The binder covers a long, mostly helical face of its target, a DUF3077 domain-containing protein from Pseudomonadota. Leucines and other nonpolar residues line this face, with polar ones scattered among them and short strands and loops at one end.

Target sequence: MQPAMHCAALLNSHKAGCVMAKTQSTVIAPSPADHASDIAELIFQTALVNHALETTRNLSRIYADLAHEVPDDSSAVTLDAKALRGMMTFFTAQLDEALESLDVVIALLSQLEKPAA

The starting design is a 63-residue minibinder with two helices joined by a loop and a short strand: MEEARELAKALRKLLRFPEAIPKNKVDKEAAKKLEKGVDELIEKQKEVEKMIEELFDDDDDDD

Folding the sequences together gives this model.
């Protein structure tokens, strides 16, 4: 679980030399023969979406487990406000990352489906 | 590609639903709804992955 979050942080830290910085490198004018490069970018960005969604699912499962572990007849349990706020911020960050990567995927798919003419 | 756009829509809906996540309390019903929404996202993502893999099969057909 933790390695998946580390991957997203690497992308955000601009250390992803094979992602954002590499996209600049491959800017060698995407010639028609560079179709494989676009496909590789699709795979990479899709993996980032999958990673962020998996992390979000793990977080949602932990949240549900907390709710289930409060067996009291109270329908809710009070948590430390700081901890809960941090978890919600992390939820939002993961969804934002997924959406950003997905926007790239959609853009690449649109380019690949458009006629080269 | 429709799958990718539907996934983006579902992501935006979940982002715009912060009230479903209690501020300082864990609510059992909200937790269930959140889990279901995330499960839907993952299902749509699997379809997107499959669509992209099929693009490879078509491209692998040797141009």
């Amino acid at each position: 679980m933790q390695p998946a979050m580390h991957c997203a942080a690497l992308l955000n830290s601009h250390k992803a030399g094979c992602v954002m910085a590499k996209t600049q490198s491959t800017v060698i004018a995407p010639s028609p023969a560079d179709h494989a490069s676009d496909i590789a970018e699709l795979i990479f960005q899709t993996a980032l979406v999958n990673h962020a969604l998996e992390t979000t699912r793990n977080l949602s499962r932990i949240y549900a487990d907390l709710a289930h572990e409060v067996p009291d007849d109270s329908s809710a349990v009070t948590l430390d406000a700081k901890a809960l706020r941090g978890m919600m911020t992390f939820f939002t960050a993961q969804l934002d990352e997924a959406l950003e990567s997905l926007d790239v995927v959609i853009a690449l798919l649109s380019q690949l489906e458009k006629p080269a003419a | 590609m429709e799958e990718a756009r539907e996934l983006a829509k579902a992501l935006r809906k979940l982002l715009r639903f912060p009230e479903a996540i209690p501020k300082n309390k864990v609510d059992k019903e909200a937790a269930k709804k959140l889990e279901k929404g995330v499960d839907e996202l993952i299902e749509k993502q699997k379809e997107v992955e499959k669509m992209i893999e099929e693009l490879f099969d078509d491209d692998d057909d040797d141009d």

All structures and effects on binding here are computed estimates, untested by experiment. Each step changes binder residues in the incumbent, the best design so far.

How would E2K change the interaction with the target? It likely wouldn't. Neither glutamate nor lysine at this first-helix position keeps a steady target contact, so the reversed charge has no evident partner. The starting design remains the incumbent.

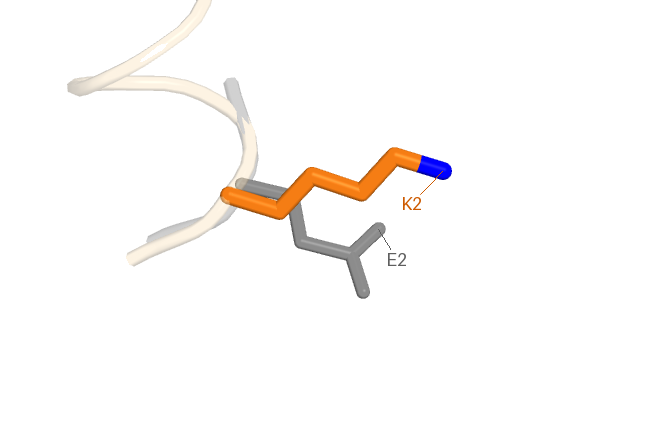
E2K, with no target residue near enough to draw; close-ups show old side chains in gray, new ones in orange and target residues in blue. Dashes in these pictures mark polar contacts in a single prediction; a bond that most other predictions lack is treated as absent in the text.

What's the likely effect of I21L with D27T? A large predicted loss in binding, and both are dropped. Loop residue I21 rests against target M88, while strand residue D27 grazes target Y63 and A67. The variant cannot be placed reliably, so either change could be responsible.

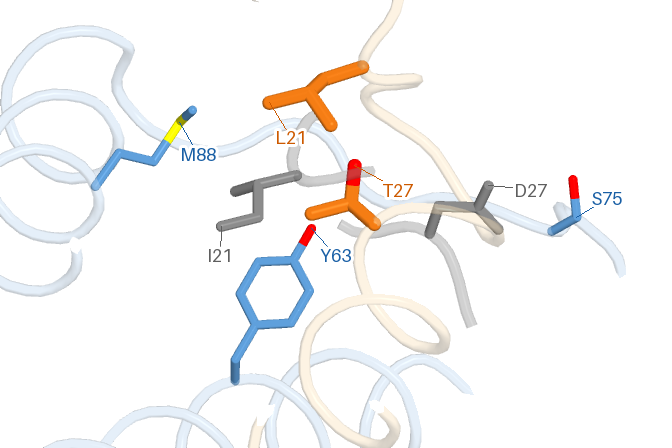
I21L and D27T laid onto the earlier pose, with target Y63, S75 and M88.

What is the expected outcome of E49V? Probably unchanged binding, so the incumbent stays. In the second helix, glutamate lies against target T46, whereas the shorter valine only brushes T46 and N50. Binder Q45 gains a hydrogen bond to target N50, and binder K28 reaches target V70, without net benefit.

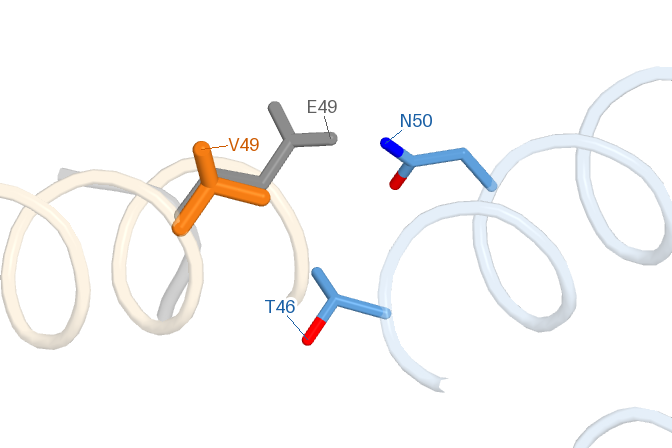
E49V beside target T46 and N50.

Does K23R loosen the binder's hold? No, the predicted hold is about the same, and the change is not kept. The loop lysine skims target L84; arginine lies against target R85, where like charges may offset the added contact. Binder K28 also trades target A67 for V70, P71 and a salt bridge with D72.

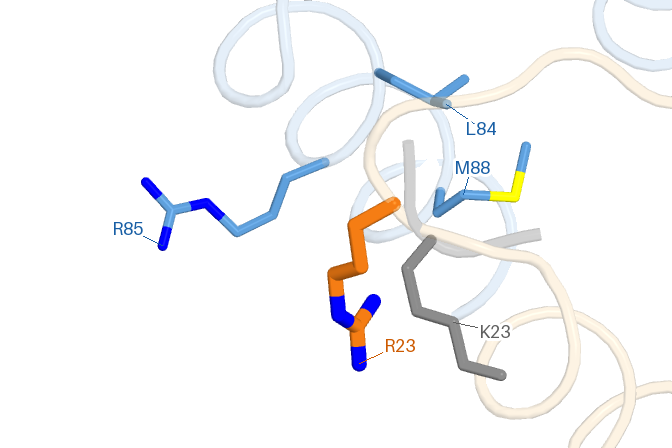
K23R with target L84, R85 and M88.

Do L14F and L34V make the binder stick better? No, predicted binding is far worse, and neither is retained. L14 in the first helix meets target L95, and L34 in the second meets target S60 and F91. Enlarging one leucine and shortening the other may spoil the nonpolar fit, but no dependable pose emerges to show how.

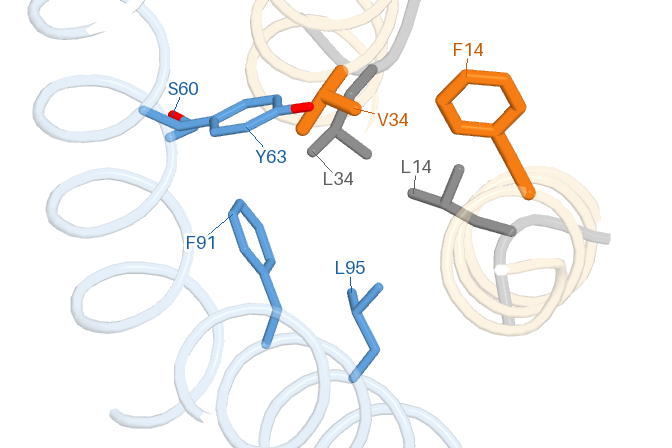
L14F and L34V with target S60, Y63, F91 and L95.

How would L15N with I21V change the interaction? It is predicted to weaken it greatly, leaving the pose uncertain and the incumbent in place. L15 in the first helix covers target T92 and L95, a poor setting for a polar amide. Valine may also offer target M88 less surface than isoleucine does. Both changes tried at I21 accompany large losses, though neither comes alone.

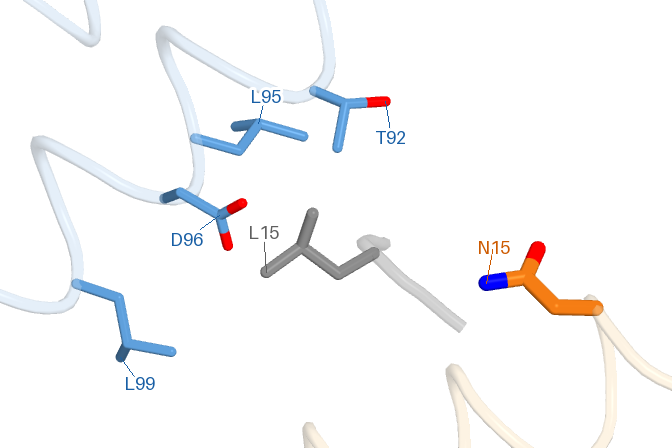
L15N laid onto the earlier pose, with target T92, L95, D96 and L99.

What's the likely effect of A4I with E35F? Likely a loss in binding, so both are discarded. In the first helix, isoleucine extends alanine's contact with target I106 to L102 and L109. In the second, phenylalanine keeps glutamate's contact with target S60 and adds R61. The contacts don't explain the loss, although an oily ring may suit that polar patch poorly.

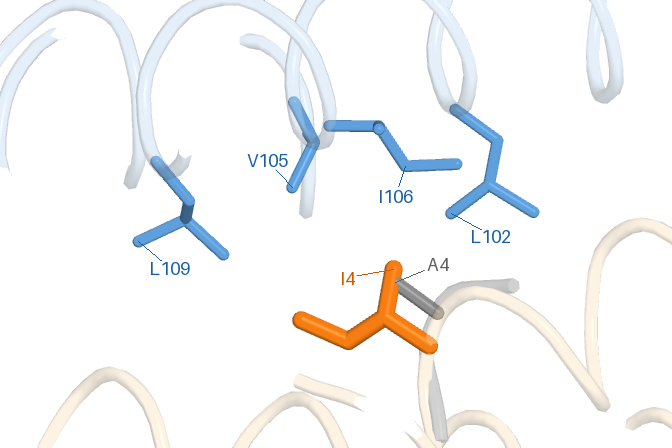
A4I among target L102, V105, I106 and L109.

What is the expected outcome of E19K with L55V? Probably unchanged binding, and the incumbent stands. Position 19 in the first helix has no steady target partner with either charge. In the second helix, valine gives up leucine's glancing contact with target L109, which apparently matters little.

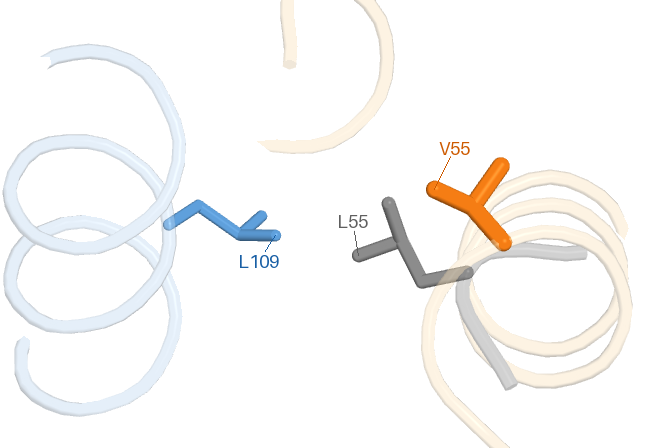
L55V near target L109.

Do D39N and E49Q reduce the hold on the target? No, the modeled hold is about the same, and neither is adopted. Both remove a charge from the second helix. Asparagine loses aspartate's salt bridge with target R57, while glutamine stays against target T46 and adds a hydrogen bond to N50. The bridge may be dispensable, or the gain may compensate.

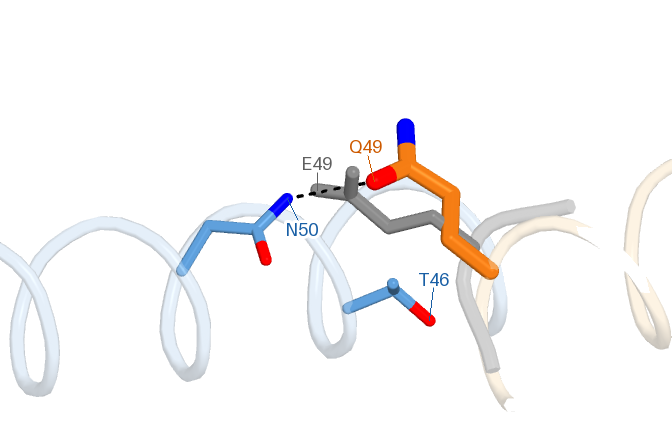
E49Q with target T46 and N50.

Does the binder stick better with D27V and Q45Y? No, it is predicted to bind far worse, with no trustworthy pose, and both are rejected. D27 only grazes target Y63 and A67, but Q45 in the second helix hydrogen-bonds to the backbone of target T46 and leans on V49 and L53. Tyrosine might crowd that site, yet this is also another large loss involving D27.

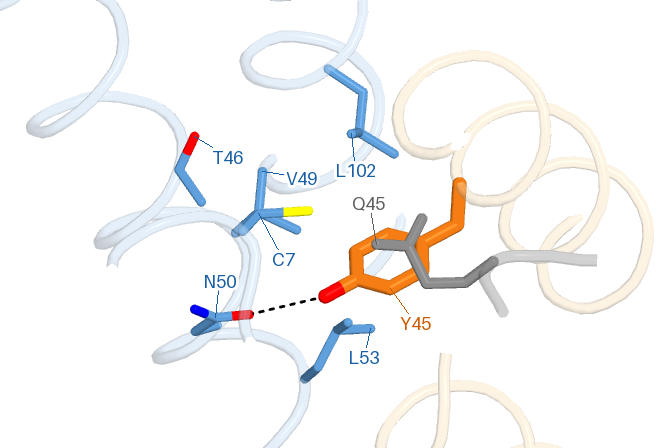
Q45Y with target T46, V49, N50 and L53.

How would M1Q with K28Y change the interaction? The prediction is a much weaker one, so the incumbent remains. The terminal methionine lies across target I106, L109 and S110, and K28 opens the second helix against target A67. One change adds polarity, while the other swaps a flexible, charged side chain for a ring. Without a credible pose, their effects cannot be separated.

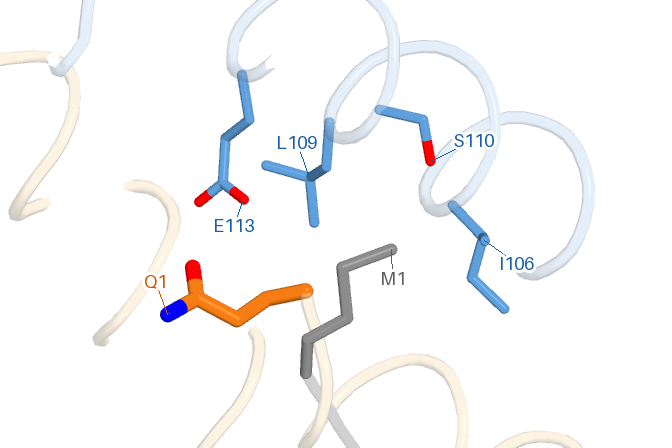
M1Q with target I106, L109, S110 and E113.

What's the likely effect of R12I with Q45F? Likely no real change, and neither is carried forward. Isoleucine preserves arginine's contact with target L99. Phenylalanine loses glutamine's hydrogen bond but lies against target T46, V49, N50 and L53, while binder I21 slips off target M88. A ring can evidently fit at 45, so the earlier loss may stem from tyrosine's hydroxyl or from D27V.

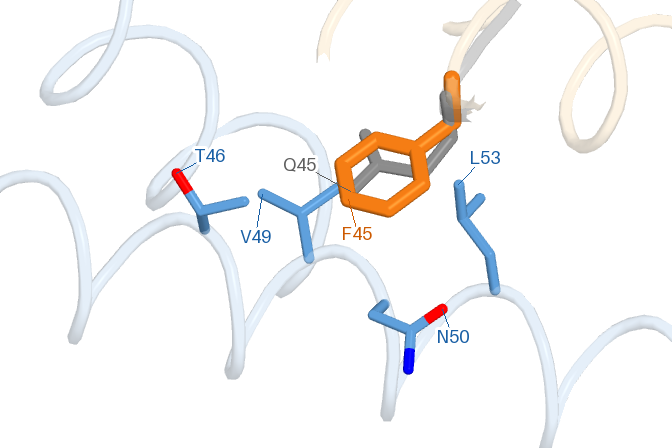
Q45F against target T46, V49, N50 and L53.

What is the expected outcome of L7I with P22A? Probably greatly diminished binding, and both are set aside. L7 in the first helix sits against target L102, and loop residue P22 skims target L84. Branching near the backbone could disturb the helix, or losing proline could slacken the loop; the variant's pose is too uncertain to tell.

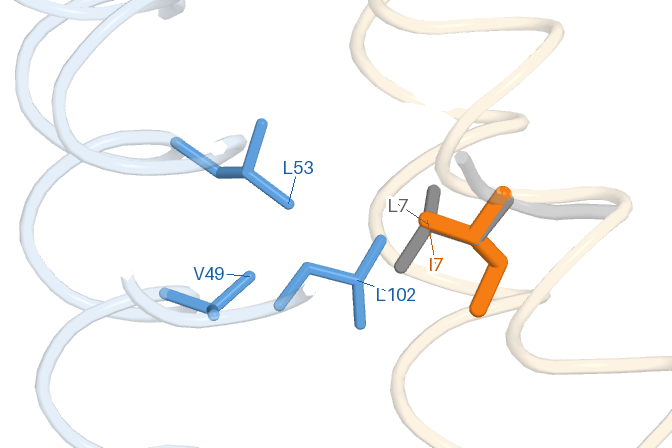
L7I with target V49, L53 and L102.

Do P18V and L55V loosen the hold? No, the predicted hold becomes firmer, and this pair makes the new incumbent. Proline in the first helix hardly reaches target M88, whereas valine settles against target F91 and L95, plausibly filling out the nonpolar patch. Binder K23 gains target R85 and M88, and binder V26 gains L84, although binder N24 and K28 leave target A81 and A67. L55V again loses its faint contact with target L109. Since it was part of a neutral pair earlier, P18V is the likelier cause.

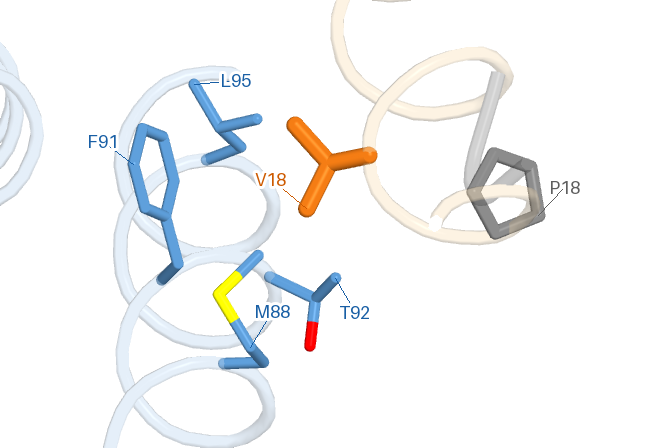
P18V with target M88, F91, T92 and L95.

Does M1S make the binder stick better? Yes, predicted binding improves, and serine joins the incumbent. Methionine's packing against target I106, L109 and S110 gives way to light contact with L109 and E113. The contacts don't explain the gain, though a small polar residue may suit the start of a helix. Methionine is apparently unnecessary, which casts some suspicion on K28Y in the earlier loss.

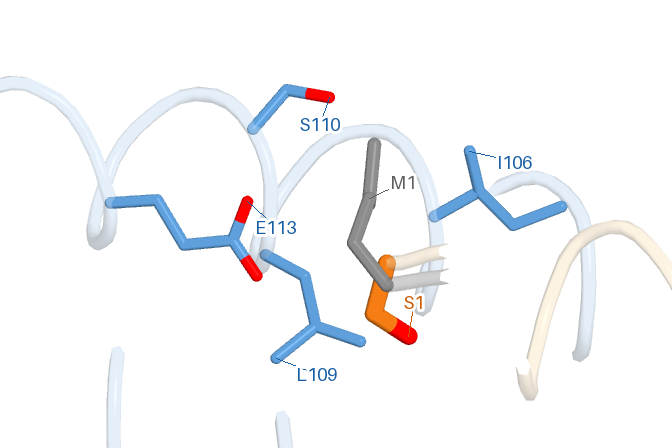
M1S with target I106, L109, S110 and E113.

How would L7H with F56V change the interaction? It would strengthen it, by prediction, and both enter the incumbent. Histidine keeps leucine's contact with target L102. Late in the second helix, phenylalanine covers target I39, L42, L109 and L112, while valine only brushes I39. Binder M51 leaves target L109, but binder D59 and Q45 gain hydrogen bonds to target H35 and T46, respectively. Removing the ring may let the helix reseat, though neither change is tested alone.

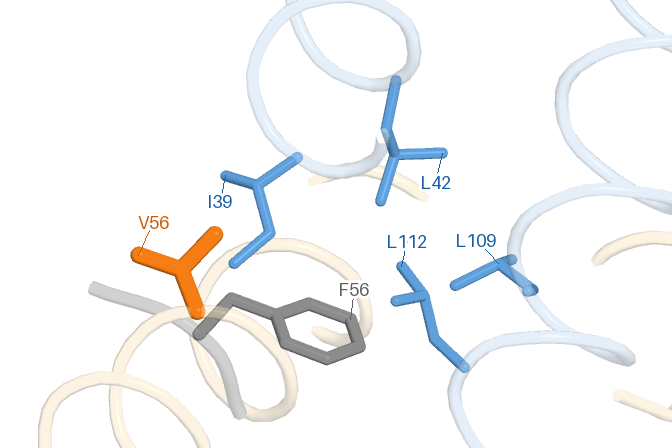
F56V with target I39, L42, L109 and L112.

The best design overall carries M1S, L7H, P18V, L55V and F56V. It has a confidently modeled interface and is predicted to bind far better than the start: SEEAREHAKALRKLLRFVEAIPKNKVDKEAAKKLEKGVDELIEKQKEVEKMIEEVVDDDDDDD

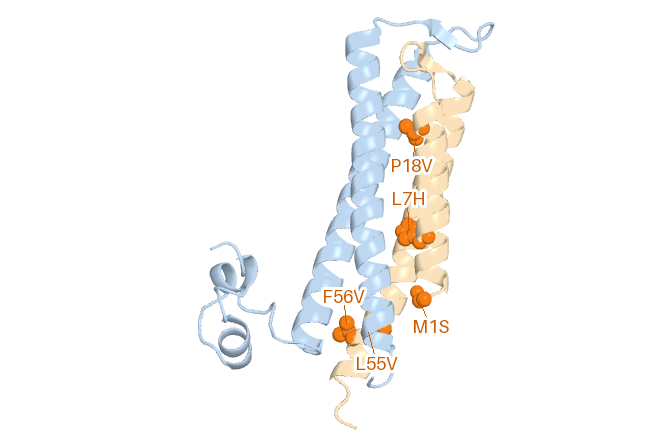
The final complex, with the target pale blue, the binder pale orange and side chains that differ from the start as orange spheres.

The predictions favor nonpolar side chains along the target's central patch: binder L11, L14, L15 and V18 around target L95, L34 and V38 against target F91, and L41 on target L53. Between the helices, binder I21 covers target M88, and V26 nestles among target Y63, L66, L79 and L84. Polar groups suit the margins, where binder R12 pairs with target D103, K28 bonds to the target's loop backbone, Q45 to target T46 and D59 to target H35.

The models favor small side chains at binder positions 1 and 56, accept histidine at 7, and gain nothing from the changes at 2, 23 and 49. They argue against adding bulk at 4 and 35 together, and for caution in altering L14, L15, I21, P22, D27, K28 or L34, although those warnings all come from paired changes. On this target, more contact does not reliably mean better predicted binding.